Mutational analysis of a minibinder against phosphohistidine phosphatase

The target is phosphohistidine phosphatase, an enzyme that removes phosphate from histidine side chains.

Target sequence: MHRLILMRHAKAERGSPSGRDKDRPLAARGRDDAARVGKALATRGLKPDRALVSGAARTRQTWDIVHDSLGDVEVAIIDDLYEADPDILRARIEAEMDSAGCLILIGHNPGIHQLAVELLMEGAAAPSVLERLSSGFPTGMAAIFSVDAAERYALEGLIRPDDAEAAA

Starting binder, 72 residues: NKEELREKFNRELLLLMFEFRELISKASGEEKEILRPIFKESLDIIFDFMKELDVEFDEDDYYEFENFIDRL

The two are predicted to dock like this:
């Protein structure tokens, strides 16, 4: 594996018809945001060959929209990624390291945000790089990491929905 | 300015959730039941300050952080 993309689901509705958090769908703004980020990933040549997606409605819907821009991608819907902590996220990523070249994971905060910060700290990122990521991980954001042969992560870039139009 | 405040509150939330994860990983089942309401109260205090200062925040953060405290 040479690249990891950590993406937080796009903006979701406050509730769901079932009343369950797991069933909260994307808001209209979130659907538009996911489409912009999907296009930005494609424009930058950031096509994953493997996707791991939380079983929540909002993460699955985010993937469905992002996928439209990316072509054929092998996907797994994994229920234990639903609001998972960094240890669960890391274990699932590590299970793919020998088979995936570029992996995308679509999950939730705080776990996604915590893992992103942990990866940068382990890679000895400059304080200014760590500051950029520590200032937030909003809905619809994707963080792109390069991964070296020693499994050290470095931040290649951030894609936010608002910035995705400028990238195109 | 409100953008700087939003970034500061986001960092405080990140630090709170890291502290929770560190403490809960070492806690017994009984200790976890003591820790969860403490961290939920701290979470609520931070969001109440954001509301009082008219600082924009994402409601997905509140729901996801609360659920994370309950699940971990």
């Amino acid at each position: 594996m040479h690249r990891l993309i950590l993406m937080r689901h796009a903006k979701a509705e406050r509730g769901s018809p079932s009343g369950r958090d797991k069933d909260r769908p994307l808001a209209a703004r979130g659907r538009d945001d996911a489409a912009r980020v999907g296009k930005a990933l494609a424009t930058r040549g950031l096509k994953p060959d493997r996707a791991l997606v939380s079983g929540a409605a909002r993460t699955r819907q985010t993937w469905d929209i992002v996928h439209d821009s990316l072509g054929d991608v092998e996907v797994a819907i994994i229920d234990d990624l639903y609001e998972a902590d960094p240890d669960i996220l890391r274990a699932r990523i590590e299970a793919e390291m020998d088979s995936a070249g570029c992996l995308i994971l679509i999950g939730h905060n705080p776990g996604i945000h915590q893992l992103a910060v942990e990866l940068l700290m382990e890679g000895a990122a400059a304080p200014s790089v760590l500051e950029r990521l520590s200032s937030g991980f909003p809905t619809g954001m994707a963080a792109i990491f390069s991964v070296d042969a020693a499994e050290r992560y470095a931040l290649e870039g951030l894609i936010r929905p608002d910035d995705a139009e400028a990238a195109a | 300015n409100k953008e700087e405040l939003r970034e500061k509150f986001n960092r405080e939330l990140l630090l709170l959730m890291f502290e929770f994860r560190e403490l809960i990983s070492k806690a017994s089942g009984e200790e976890k039941e003591i820790l969860r309401p403490i961290f939920k109260e701290s979470l609520d205090i931070i969001f109440d300050f954001m509301k009082e200062l008219d600082v924009e925040f994402d409601e997905d953060d509140y729901y996801e952080f609360e659920n994370f405290i309950d699940r971990l």

The site comprises a largely basic pocket around target Arg8, His9, Arg58 and His108, faced by the binder's third helix, and an adjoining surface around target Pro110, Gln114 and Ser134, faced by its first. All structures and outcomes are computed, and none is measured experimentally. Each step mutates the parent, meaning the best design so far.

1. R11W replaces binder Arg11, which forms a salt bridge with target Glu131 and rests against Ser134 and Ser135. The variant is predicted to bind less well. Tryptophan retains only Ser134, and binder Leu14 loses its contact with that serine. The missing charge pair probably contributes.

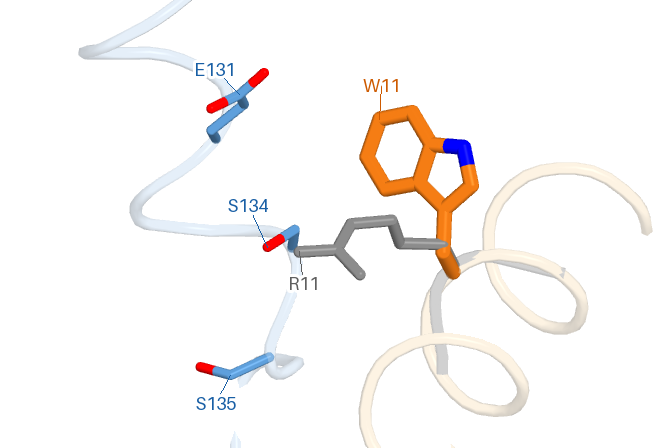
R11W beside target Glu131, Ser134 and Ser135, with the old side chain in gray, the new in orange and target residues in blue. Dashes in these pictures mark polar contacts in a single prediction; the text follows the consensus of the predictions, so the two can differ.

2. N67S shortens binder Asn67, which hydrogen-bonds to target Asp21 and Glu83. The mutation leaves predicted affinity essentially unchanged. Serine keeps only the Glu83 bond, suggesting that the other is dispensable, and the parent is retained.

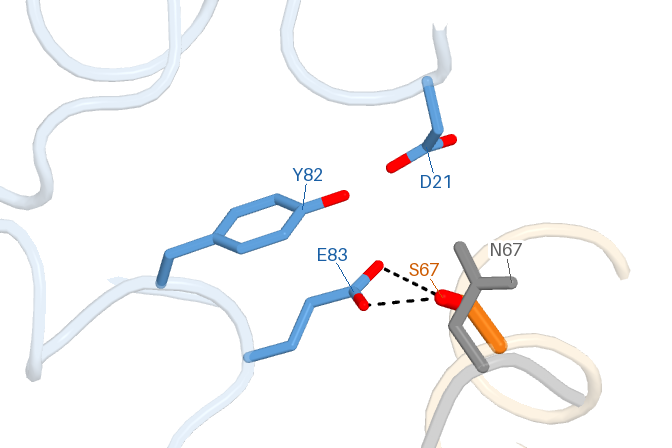
N67S with target Asp21, Tyr82 and Glu83.

3. F18Y/R21I alters binder Phe18, which lies against target Gln114, Val117 and Glu118, and binder Arg21, which touches target Pro86 and pairs with Asp87 and Glu118. The double mutant is expected to bind far more weakly than the parent. No reliable complex emerges, and this step cannot separate the two mutations.

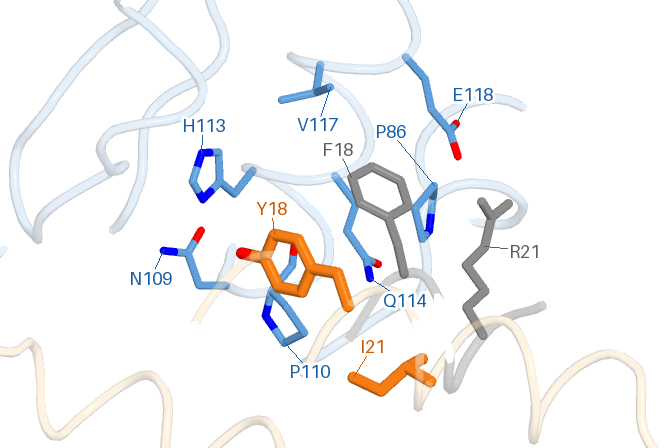
F18Y/R21I overlaid on the parent's pose, near target Pro86, Gln114, Val117 and Glu118.

4. R21H changes only binder Arg21, the salt-bridge partner of target Asp87 and Glu118. In the prediction, the variant outperforms the parent and replaces it. Histidine gives up both bridges and settles against target Asp85 and Pro86, while binder Tyr63 gains contact with target Arg24. A compact ring may suit this surface better than a long, flexible cation.

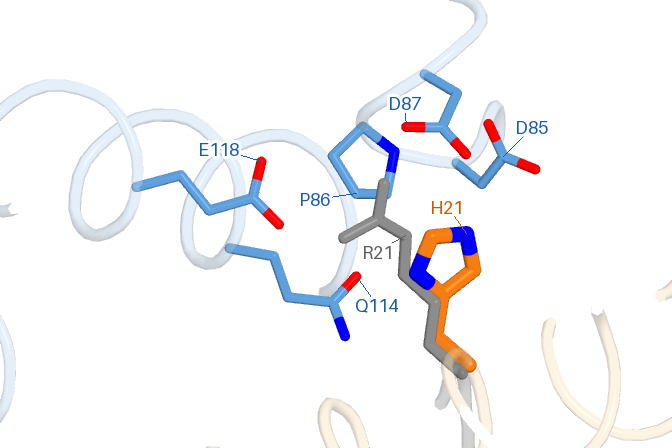
R21H with target Asp85, Pro86, Asp87 and Glu118.

5. L14Y enlarges binder Leu14, which sits against target His113, Gln114 and Ser134. Predicted binding is weaker. Tyrosine hydrogen-bonds to target Asn109 and the Phe137 backbone, but binder Glu7 and Asn10 lose their hold on target Ser135 and Gly136. The larger ring seems to gain its bonds by displacing the start of the helix.

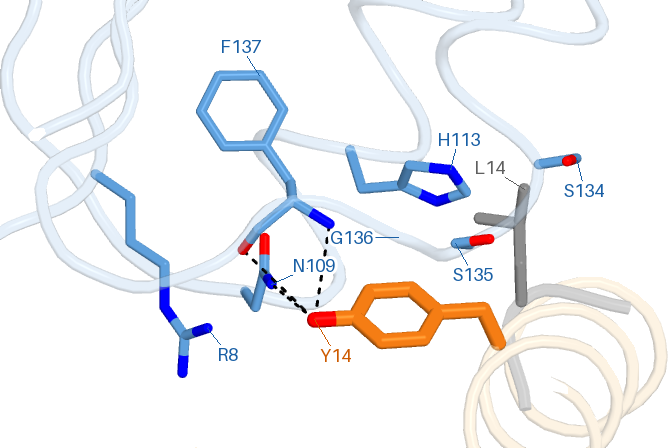
L14Y with target Asn109, His113, Ser134 and Phe137.

6. D60N neutralizes binder Asp60, which forms salt bridges with target Lys11 and Arg24, bonds to the Ala12 backbone and touches His9 and Thr139. Introducing it makes little difference to computed affinity. Asparagine keeps the Ala12 bond and hydrogen-bonds to Arg24, perhaps partly offsetting the lost bridges. The parent stands.

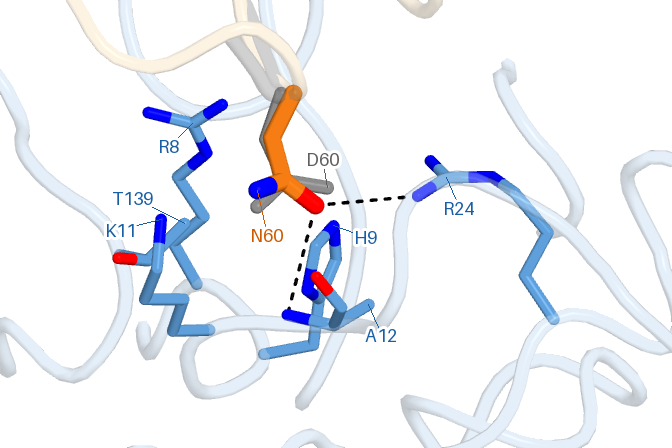
D60N with target Lys11, Ala12, Arg24 and Thr139.

7. Y63D replaces binder Tyr63, which hydrogen-bonds to target Arg14 and leans on both Arg14 and Arg24. This binder is predicted to hold the target as well as the parent, which is kept. Aspartate forms a salt bridge with Arg14, apparently an even exchange for the ring's contacts.

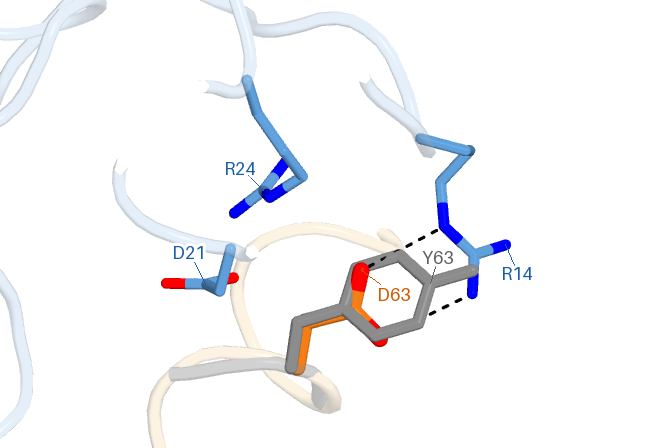
Y63D with target Arg14, Asp21 and Arg24.

8. M17L/E64Q changes binder Met17, which touches target Pro110 and bonds through its backbone to Gln114, and binder Glu64, which pairs with target Arg8 and Arg58 and hydrogen-bonds to His9, His108 and the Asn109 backbone. The variant's modelled performance falls far below the parent's. Leucine preserves methionine's contacts, whereas glutamine only grazes the pocket. The lost charge is the likelier cause, although neither mutation is tested alone.

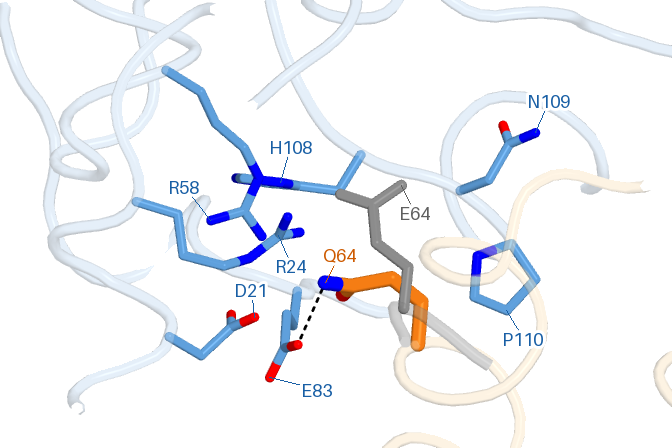
E64Q with target Arg24, Arg58, His108 and Asn109.

9. E64F substitutes an aromatic ring for binder Glu64, the partner of target Arg8, Arg58, His9 and His108. The variant is predicted to bind much worse, and no dependable binding mode is found. A pocket suited to phosphate plausibly requires an anion, which neither phenylalanine nor glutamine supplies.

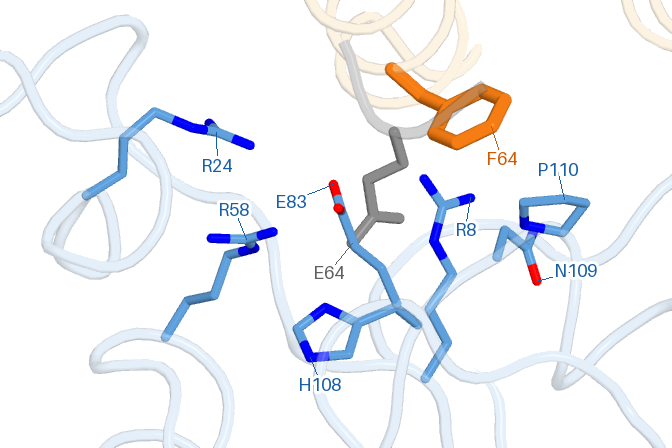
E64F with target Arg8, Arg58 and His108.

10. F18Y, now alone, adds a hydroxyl to binder Phe18 where it meets target Gln114, Val117 and Glu118. The mutation sharply decreases predicted affinity, leaving no credible pose. There may be no room for the longer side chain. This mutation could account for step 3, so the effect of R21I remains unknown.

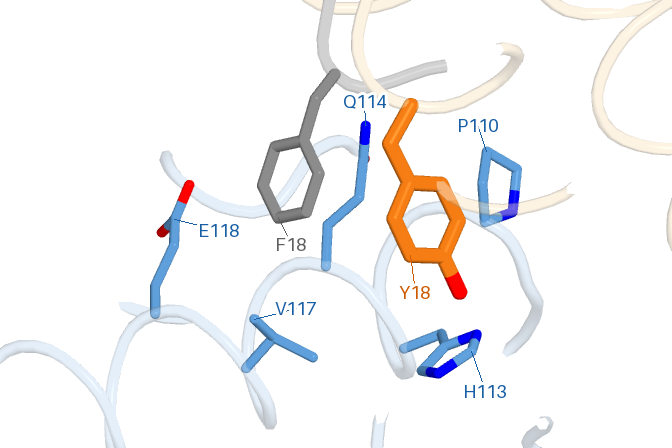
F18Y overlaid on the parent's pose, near target Gln114, Val117 and Glu118.

11. N67F removes the amide by which binder Asn67 bonds to target Asp21 and Glu83. The resulting binder is expected to attach about as firmly as the parent and is not adopted. Phenylalanine lies against target Tyr82 and Glu83. Together with step 2, this suggests a permissive position.

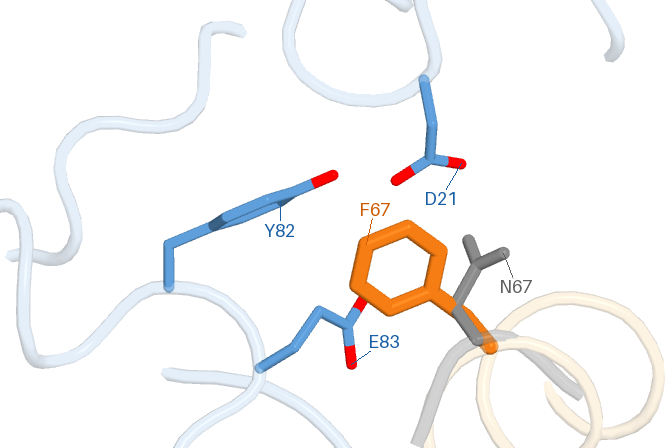
N67F with target Asp21, Tyr82 and Glu83.

12. L14M/E64I replaces binder Leu14, adjacent to target His113, Gln114 and Ser134, and binder Glu64, paired with target Arg8 and Arg58. The variant performs far worse than the parent in the prediction, and cannot be placed with confidence. Loss of the carboxylate again offers an explanation, though methionine's share is unresolved.

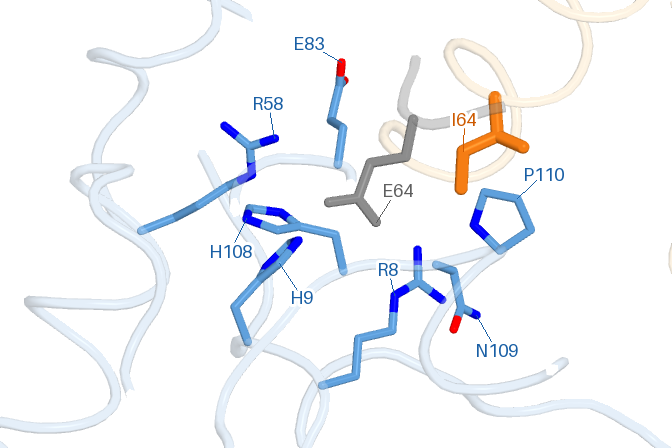
E64I with target Arg8, His9, Arg58 and His108.

13. F18T/F68Y shrinks binder Phe18, which contacts target Gln114, Val117 and Glu118, and adds a hydroxyl to binder Phe68, which rests on target Asp85 and Pro110. Predicted binding is stronger, and the variant becomes the parent. Tyr68 keeps both contacts and gains a hydrogen bond to target Gln114, which Thr18 only brushes. The new bond may help, as may reduced crowding at position 18, but neither mutation is isolated.

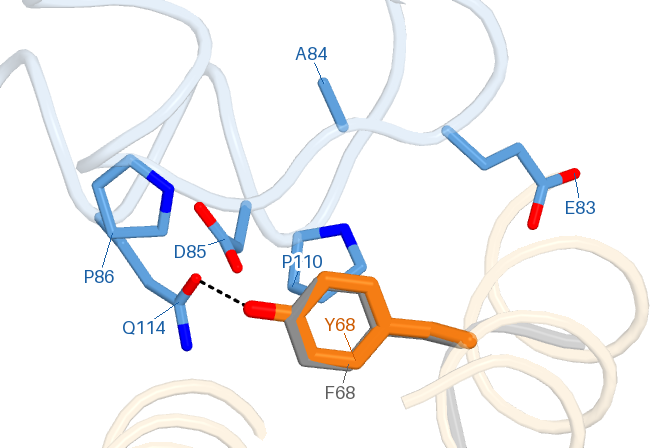
F68Y with target Asp85, Pro110 and Gln114.

14. D60N returns on this new parent, where binder Asp60 still pairs with target Lys11 and Arg24. This time it lowers predicted affinity. Asparagine again bonds to target Ala12 and Arg24 but no longer touches Thr139, and binder Glu64 loses its bond to the target Asn109 backbone. That disturbance, absent in step 6, may explain the difference.

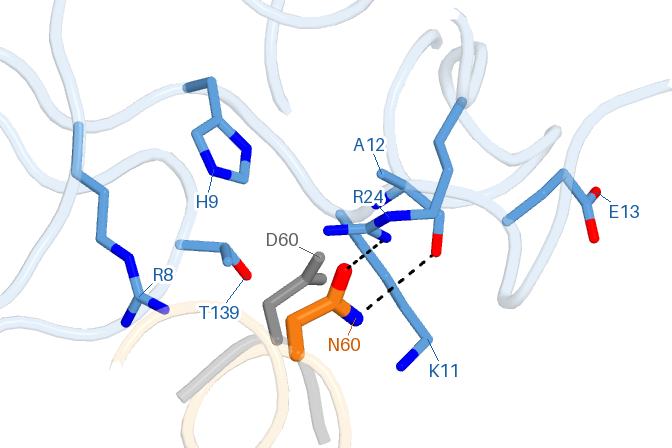
D60N with target Lys11, Ala12, Arg24 and Thr139.

15. Y63I replaces binder Tyr63, which in this parent touches and hydrogen-bonds to target Arg14. The binder bearing it is computed to bind more tightly than the parent and is carried forward. Isoleucine lies against target Arg24 instead. Its hydrocarbon may suit the arginine's aliphatic stem, but the contacts alone do not explain the gain.

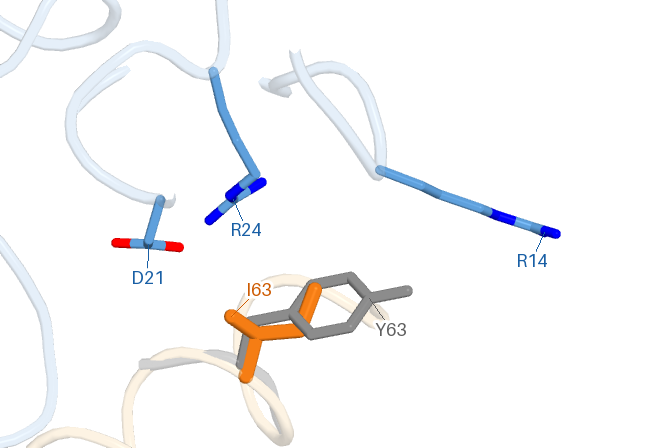
Y63I with target Arg14, Asp21 and Arg24.

16. E7K reverses the charge of binder Glu7, which touches target Ser135. The variant's predicted performance is on par with the parent's, and the parent remains. Lysine makes the same contact, so charge appears unimportant beside this neutral serine.

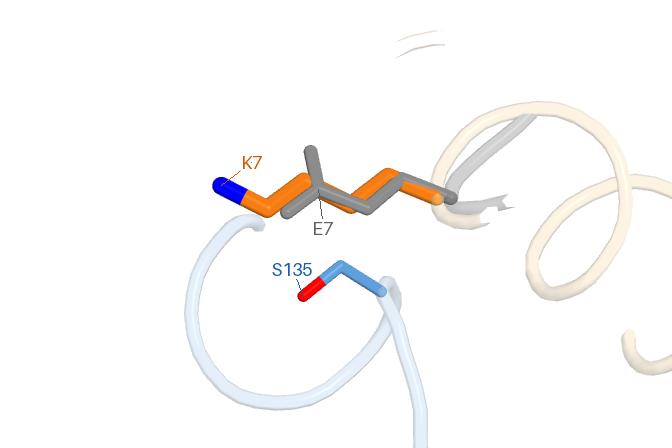
E7K with target Ser135.

17. L5M changes binder Leu5, which has no persistent contact with the target. The variant is predicted to bind about equally well and is not retained. Methionine likewise stays clear of the interface, the probable reason for its neutrality.

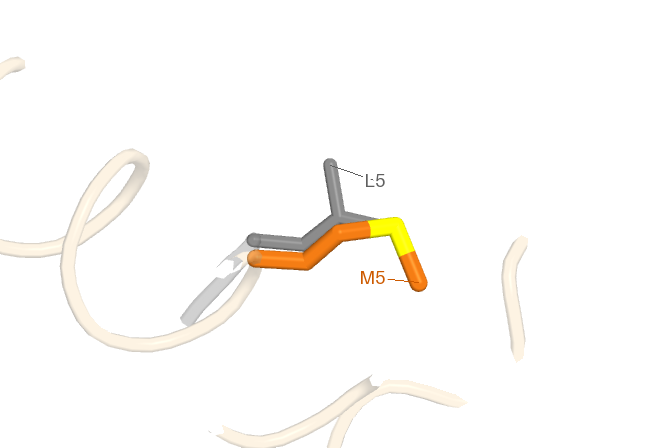
L5M, with no target residue near enough to be drawn.

The best design overall, from step 15, carries F18T/R21H/Y63I/F68Y. It is predicted to bind far better than the starting design, through a confidently modelled interface.

Final sequence: NKEELREKFNRELLLLMTEFHELISKASGEEKEILRPIFKESLDIIFDFMKELDVEFDEDDYIEFENYIDRL

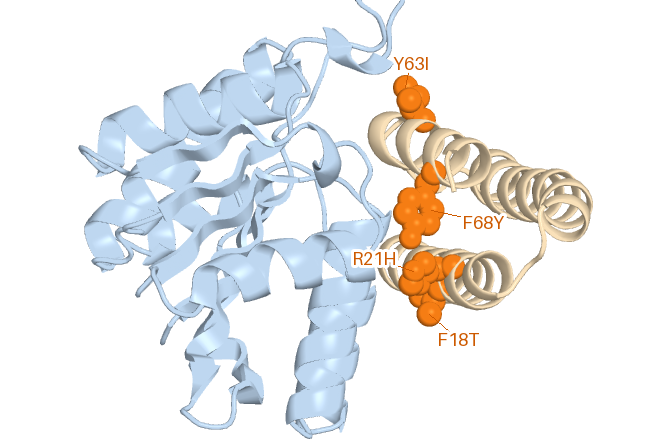
The final complex, with the target in pale blue, the binder in pale orange and the mutated side chains as orange spheres.

The predictions favor, above all, glutamate at binder position 64, reaching target Arg8, Arg58, His9 and His108; every variant lacking it fares far worse. Aspartate at binder position 60, facing target Lys11 and Arg24, is safer than asparagine. Along the first helix, they favor binder Arg11 opposite target Glu131, leucine at position 14 against target His113, and histidine at position 21 against target Pro86. Isoleucine is preferred at binder position 63, beside target Arg24, and tyrosine at 68, bonded to target Gln114, is supported in combination with a small threonine at 18. Binder positions 5, 7 and 67 tolerate the changes tried. Besides an uncharged residue at 64, the substitutions to avoid are bulkier aromatics on the first helix: tryptophan at 11, tyrosine at 14 and especially tyrosine at 18.